# Designing a minibinder for a PPC domain-containing protein

The target is a PPC domain-containing protein from Bacillota.

Target sequence, possibly a single domain of the protein: MKCKKFGGTLVLRVDRGEELIQSIQNACERENVKFGSITGLGAVDHAVVGLYRVAEHRYYSNTFDGEMELTSLVGSVTEMSGRTYLHLHANFATADGQVVGGHLNEAVVSGTGEIFIQIIGGGLGRRADAVTGLNLFDL

Starting minibinder: DEERLEERERVWAQAYALRREYRKRFGPDVFVPNNDDAALVDALEPAADSPEAQALVARYRRLVEERERLR

Predicted complex (target, then binder):
């Protein structure tokens, strides 16, 4: 993965065979990003996405293999317990033109990944919430 | 330094390969916080109910700890 800062934005090129979340994590750690918004697009051949059922406190995942277009990646970077905390959702277009997606757990680049991290000043933490079982923005 | 960051990325790539192998052989996923390998390995250990699954999770934990050491 290659990254460069342009003003308040990190621009990432994620290369073939690299994992998207790990690449974003590494870039945020290298640049000491504490708070930001994330967008992106690209081409992948492996994706794991999920849905969290709040009443069950349980995550349901689906795995997709084969060439897909990453048509949208959205998310945030915050801090939790002094560490980078990523929260990402994505959509993937399959070869037959269907769209699959959800909470992003994994994606492997097959072409390229184009990722933008808009750095927001200050910082934002996370707060564990017993009712939902989620780590909420600590607002 | 740059050498430490490169080694950390290599260790993560190995951990990621084990994570994919575990899911393929033993699925399904357990709930984890987003992008937190330490939380994932903590969740997988009690779910691993065969010697093969336990061995894979133990290897995965060692790589997660190595990556943290290189931070």
């Amino acid at each position: 993965m290659k990254c460069k800062k342009f003003g308040g934005t990190l621009v990432l090129r994620v290369d073939r065979g690299e994992e998207l979340i790990q690449s974003i994590q590494n870039a945020c750690e290298r640049e000491n990003v504490k708070f930001g918004s994330i967008t992106g697009l690209g081409a992948v051949d492996h994706a794991v996405v999920g849905l969290y059922r709040v009443a069950e406190h349980r995550y349901y995942s689906n795995t997709f293999d084969g060439e897909m277009e990453l048509t949208s990646l959205v998310g945030s970077v915050t801090e939790m317990s002094g560490r980078t905390y990523l929260h990402l959702h994505a959509n993937f277009a399959t070869a037959d033109g269907q769209v699959v997606g959800g909470h992003l757990n994994e994606a492997v680049v097959s072409g390229t990944g184009e990722i933008f991290i808009q750095i927001i000043g200050g910082g934002l933490g996370r707060r564990a919430d017993a009712v939902t079982g989620l780590n909420l923005f600590d607002l | 330094d740059e050498e430490r960051l490169e080694e950390r990325e290599r260790v993560w790539a190995q951990a990621y390969a084990l994570r994919r192998e575990y899911r393929k052989r033993f699925g399904p996923d357990v709930f984890v916080p987003n992008n937190d390998d330490a939380a994932l390995v903590d969740a997988l250990e009690p779910a691993a109910d065969s010697p093969e699954a336990q061995a894979l999770v133990a290897r995965y934990r060692r790589l997660v700890e190595e990556r943290e050491r290189l931070r």

All structures and effects on binding described here come from computation, not experiment.

## Trial 1: Y16W

In the binder's first helix, Y16 lies against target E19, E106 and V108 and hydrogen-bonds to E106. What happens with the larger ring of tryptophan?

Result: The modelled interface is about as good as before, so the starting design remains the reference, the best design so far. W16 keeps target E19 and V108 but loses E106, while binder F31 gains contact with target G50 and H103. These changes may offset each other.

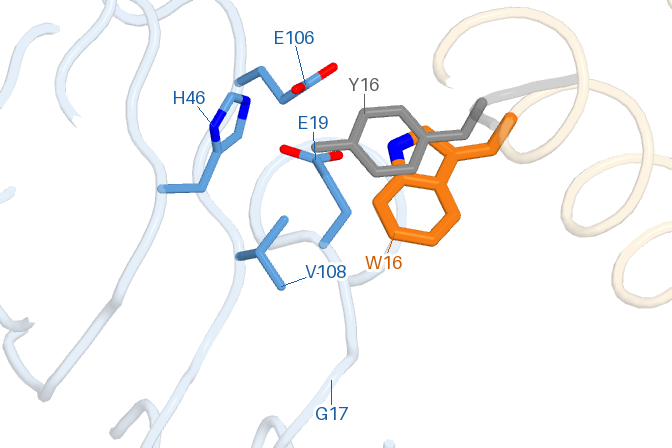
Y16W, with the old side chain in gray, the new one in orange, and target residues including E19, E106 and V108 in blue. The close-ups each come from a single predicted structure, whose polar contacts are dashed; the text follows the consensus of the predictions, so the two can differ.

## Trial 2: L5S

Binder L5, early in the first helix, rests against target R30. How does a small, polar serine compare?

Result: Predicted binding is essentially unchanged, and the reference stays. The variant cannot be placed on the target reliably, so its contacts offer no explanation.

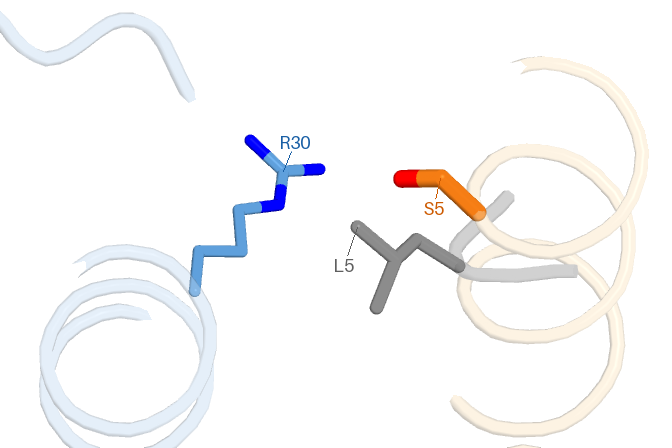
L5S beside target R30.

## Trial 3: W12R

Further along that helix, binder W12 touches target Q22. What follows when its ring gives way to a flexible, positive arginine?

Result: The modelled interface improves, and W12R enters the reference. R12 lies along target Q22 and Q25, hydrogen-bonds to N26 and forms a salt bridge with E29. Arginine probably suits this polar helix because its stem can pack while its tip donates hydrogen bonds and pairs with an acid.

The binder also shifts. Its Y16 reaches target Q22 and its F31 meets target V49 and G50, while hydrogen bonds from binder N34 to the target's L86 backbone and from binder R67 to target N26 disappear.

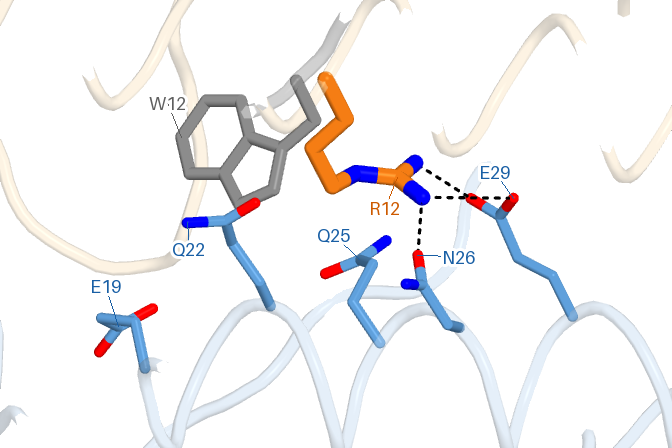
W12R with target Q22, Q25, N26 and E29.

## Trial 4: N34L

In the reference, binder loop residue N34 hydrogen-bonds to target Y85 and sits against Y85 and L86. What does leucine, similar in size but nonpolar, do here?

Result: The variant is expected to bind about as well, and N34 is retained. L34 only grazes target Y85, L86 and H103, and binder F31 loses touch with target V48 and V49. The hydrogen bond from N34 appears dispensable.

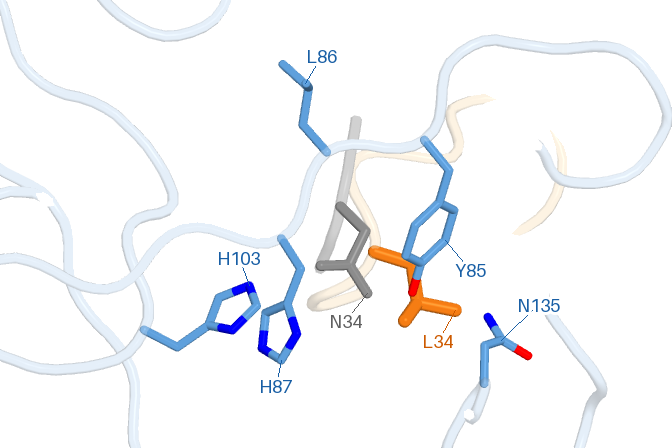
N34L near target Y85, L86 and H103.

## Trial 5: Y16W/F31D/P33L

Binder Y16 now touches target E19 and Q22. In the binder's loop, F31 spreads across target V48, V49, G50, Y59, S61, H103 and N105, and P33 meets target Y59. What comes of enlarging the first ring, exchanging the second for an acid and replacing the proline with leucine?

Result: This design is expected to be a stronger binder and becomes the reference. W16 contacts target E19, I21, Q22 and E106, L33 rests on target Y52, and D31 merely brushes target N105. Binder D29 gains a salt bridge with target R58.

New packing by W16 and L33 may outweigh the loss of the phenylalanine. Y16W alone made little difference in the starting design, and no single substitution can be credited here.

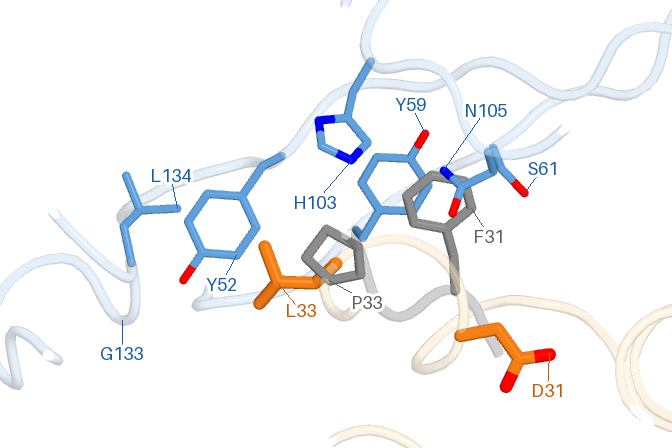
F31D and P33L with target Y52, Y59, S61, H103 and N105.

## Trial 6: R59E

Binder R59, in the third helix, has no lasting contact with the target. Does reversing its charge matter?

Result: The modelled interface holds level, so the reference keeps R59. E59 does not engage the target either. Binder L33 picks up target L134 while binder D29 loses its salt bridge to target R58, possibly an even exchange.

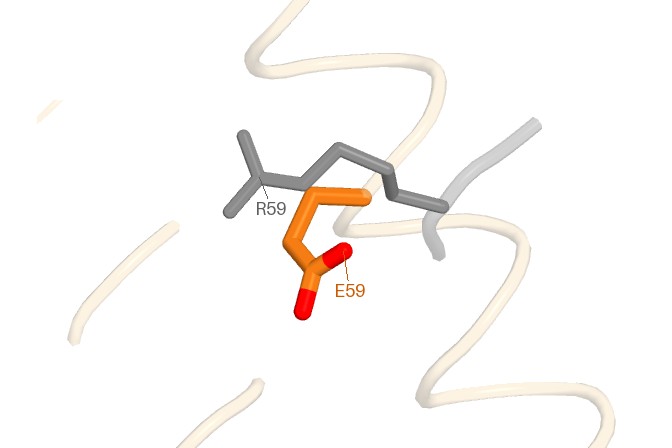
R59E, with no target residue near enough to draw.

## Trial 7: L40I/A55E

Neither L40 in the binder's second helix nor A55 in its third touches the target consistently. What is the effect of changing the branching of one and making the other acidic?

Result: The modelled interface improves, and both substitutions are carried forward. Neither new residue makes a steady target contact. Binder D31 now meets target S61, and the bridge from binder D29 to target R58 is lost. These contacts do not explain the gain, which may arise indirectly from either substitution or both.

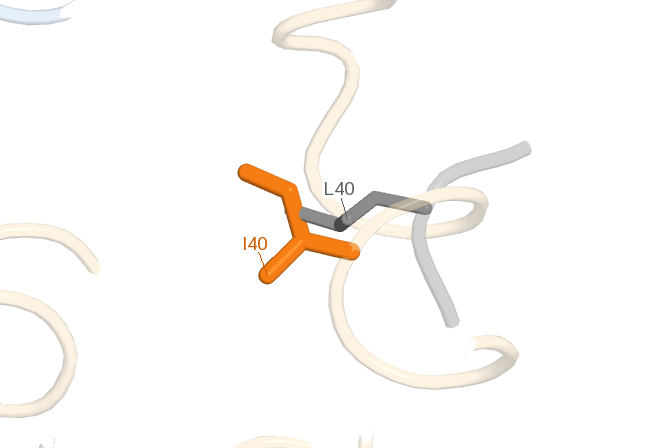
L40I, with no target residue in drawing range.

## Trial 8: V32P

The backbone of binder loop residue V32 hydrogen-bonds to target N105. How does the loop respond to proline, which restricts backbone geometry?

Result: A weaker binder is expected, and V32 stays. P32 preserves the hydrogen bond, but neighbouring D31 loses contact with target S61. Proline may hold the loop in a less suitable shape.

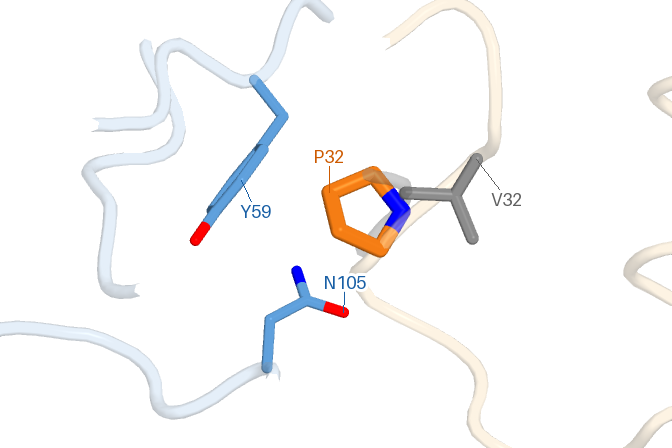
V32P with target Y59 and N105.

## Trial 9: E2F/R20D

Along the first helix, binder E2 forms a salt bridge with target R30, and binder R20 lies against target E106 and pairs with its charge. What if the former becomes aromatic and the latter acidic?

Result: The modelled interface deteriorates sharply, and neither substitution is kept. The binder sits differently, with F2 finding no stable partner and D20 just skimming target S61. Both salt bridges are gone, and target E106 may repel the new acid, though the effects of the two substitutions cannot be separated.

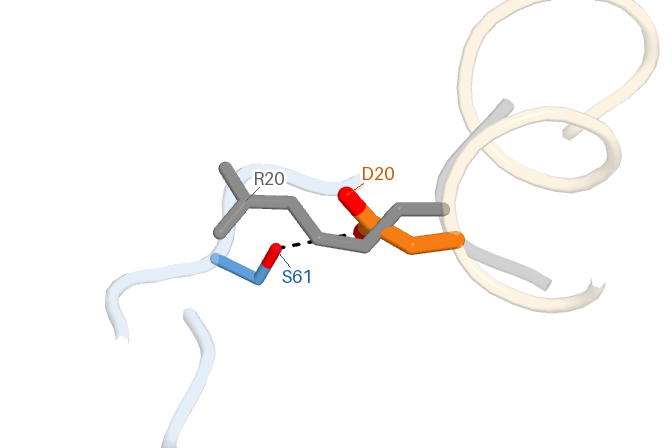
R20D near target S61, with the old binder superimposed on the new pose.

## Trial 10: R8L/R12F/V32K

Binder R8 and R12 both form salt bridges from the first helix to target E29, and R12 also engages target Q22, Q25 and N26. Binder V32 bonds through its backbone to target N105. How does the design fare with both arginines made hydrophobic and a lysine in the loop?

Result: It is expected to be a far weaker binder, and the reference stands. No dependable bound arrangement emerges. Removing the positive partners of target E29 is a plausible cause, but V32K may contribute.

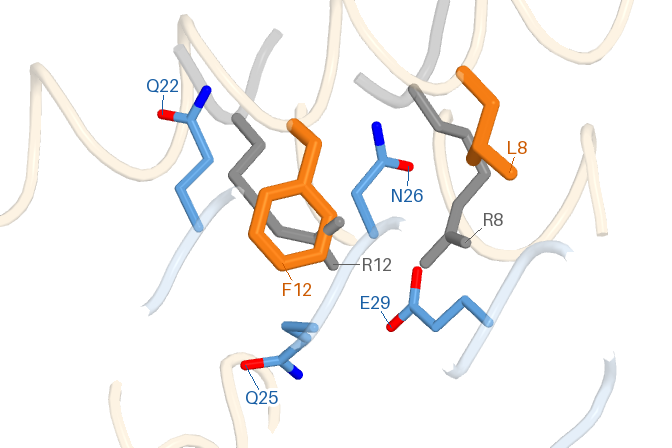
R12F and R8L with target Q22, Q25, N26 and E29.

## Trial 11: E68P

In the binder's C-terminal tail, E68 makes a salt bridge with target R83. What does an uncharged, rigid proline do in its place?

Result: The modelled interface improves, so E68P joins the reference. P68 has no persistent target contact, but binder R71 no longer presses against target R83. Separating those positive charges may be worth more than the lost salt bridge.

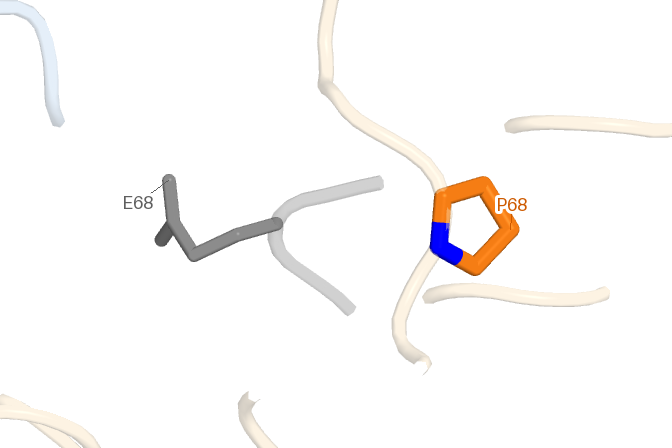
E68P, with the old binder superimposed on the new pose and no target residue close enough to show.

## Trial 12: R8M

Binder R8 pairs with the negative charge of target E29. How does methionine, also long and flexible but neutral, compare?

Result: A much weaker binder is expected, and R8 is retained. M8 still touches target E29 but cannot form a salt bridge. This isolated substitution suggests that position 8 needs the charge as well as the reach.

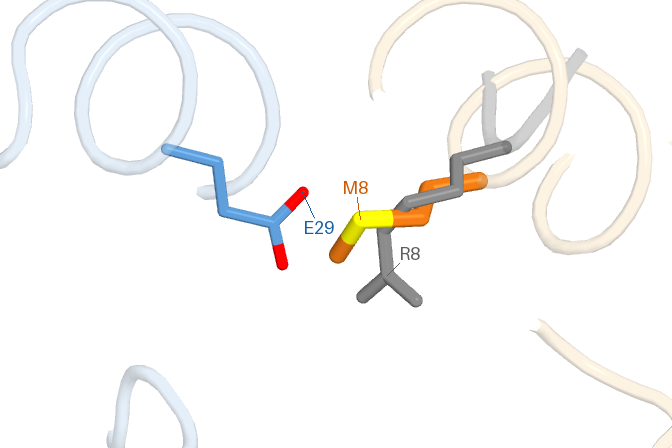
R8M beside target E29.

## Trial 13: N35L

Binder loop residue N35 hydrogen-bonds to the backbone of target L104 and nestles against target N105. What happens when leucine replaces it?

Result: The modelled interface deteriorates greatly, leaving the reference as it is. L35 makes no sustained target contact. The asparagine's amide probably anchors the loop to the target strand, a role that leucine's side chain cannot fill. The same exchange at neighbouring N34 made little difference.

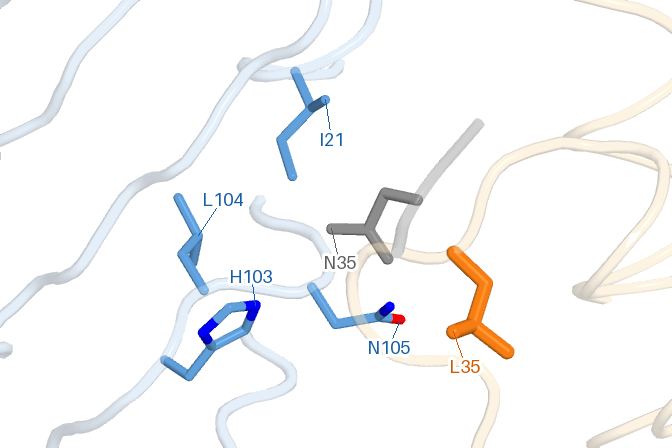
N35L with target I21, H103, L104 and N105.

## Trial 14: R67Y

In the reference, binder tail residue R67 has no regular partner on the target. Does an aromatic tyrosine change anything?

Result: The variant is expected to be a weaker binder and is set aside. Y67 finds no steady partner either, but binder R71 returns to the side of target R83. This fits the charge repulsion inferred in trial 11.

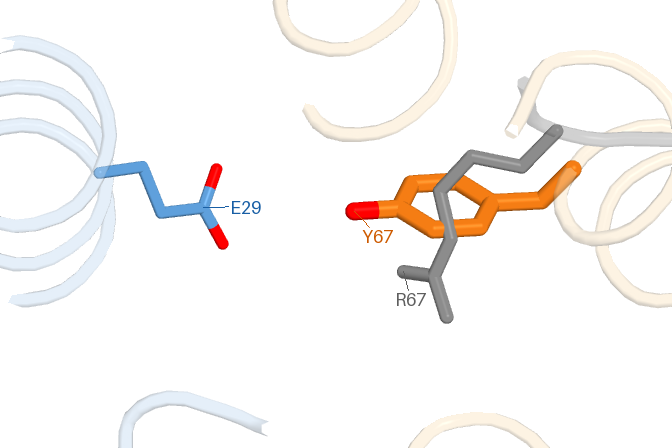
R67Y near target E29.

## Trial 15: V64A

Binder V64 lies in the third helix and makes no consistent target contact. What is the effect of trimming it to alanine?

Result: The modelled interface deteriorates severely, so V64 stays. A64 does not engage the target either, and the contacts leave the loss unexplained. Valine may support the binder's own packing.

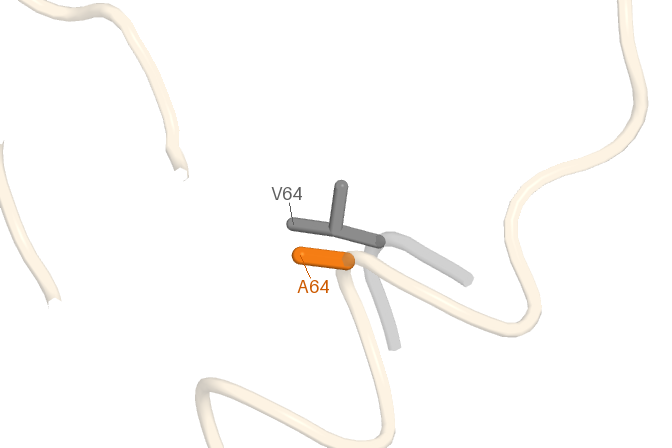
V64A, with no target residue close enough to appear.

## Trial 16: N35L/P46R

Binder N35 bonds to the target's L104 backbone and touches N105, whereas P46, in the binder's second helix, has no lasting target contact. How does N35L behave alongside an arginine at position 46?

Result: This variant too is expected to be a far weaker binder, and the reference is unchanged. L35 now touches target I21 and N105, and its backbone hydrogen-bonds to target Q25. However, the bond to target L104 is absent, and binder L33 loses its packing and backbone hydrogen bond with target H103. The missing amide is a likely factor in both N35L variants, while the effect of P46R alone is unknown.

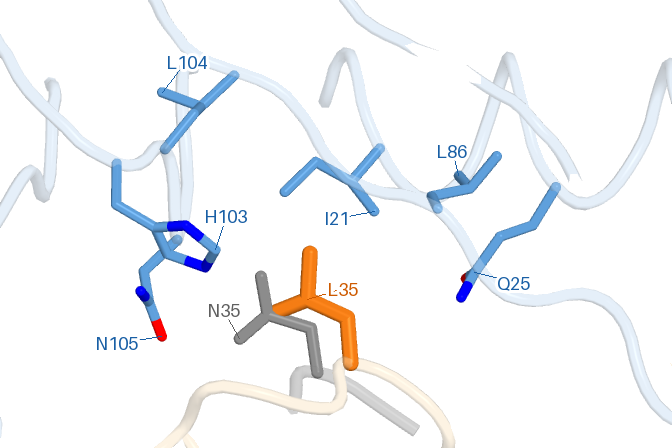
N35L with target I21, Q25, H103, L104 and N105.

## Trial 17: R12L

Binder R12 lies along target Q22 and Q25, hydrogen-bonds to N26 and pairs with E29. What happens with a nonpolar leucine at this first-helix position?

Result: The modelled interface deteriorates markedly, and R12 is kept. L12 still contacts target Q22 and Q25 but loses the polar interactions. Binder E2 also loses its salt bridge to target R30, while binder R71 gains a hydrogen bond to the target's G82 backbone. Since arginine outperforms both leucine and tryptophan, its charged, hydrogen-bonding tip is probably what counts.

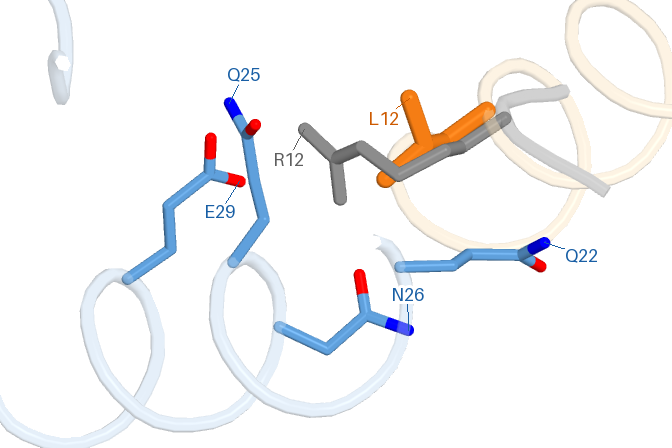
R12L with target Q22, Q25, N26 and E29.

## The final design

The best design overall is the reference established in trial 11, carrying W12R/Y16W/F31D/P33L/L40I/A55E/E68P. Its interface is predicted with confidence, and it is expected to be a far stronger binder than the starting design.

Final sequence: DEERLEERERVRAQAWALRREYRKRFGPDVDVLNNDDAAIVDALEPAADSPEAQELVARYRRLVEERPRLR

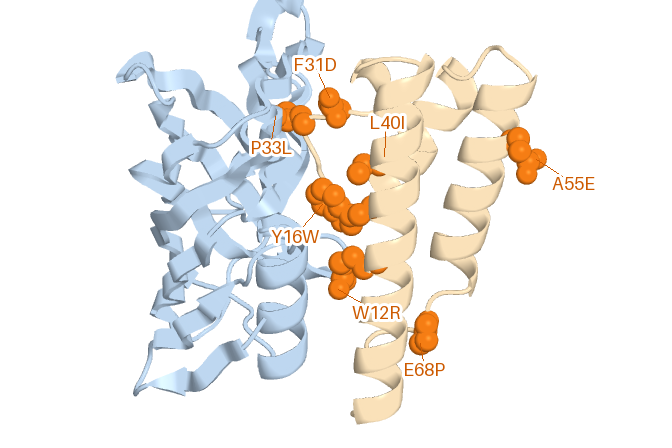
The final complex, with the target in pale blue, the binder in pale orange and side chains that differ from the start as orange spheres.

## What this target wants from a binder

The predictions favor a first helix whose charges complement the target's. The clearest cases are arginines at binder positions 8 and 12, both paired with target E29. Binder E2 and E9 pair with target R30, and binder R20 and R23 with target E106, though none of these is tested alone. An aromatic residue at binder position 16 covers the patch around target E19 and Q22.

In the binder's loop, the predictions favor asparagine at 35 to bond with the target's L104 backbone, and valine over proline at 32. Binder D31 and L33, introduced together with W16, end up against target Y59, with D31 hydrogen-bonded to target S61 and L33 also meeting target Y52 and H103. Position 34 tolerates leucine.

Away from direct contact, the favored choices are valine at 64, proline at 68 and the I40/E55 pair. The modelled results argue against hydrophobic replacements at binder positions 8, 12 and 35, the E2F/R20D combination, shrinking V64, and a tail that brings binder R71 close to target R83.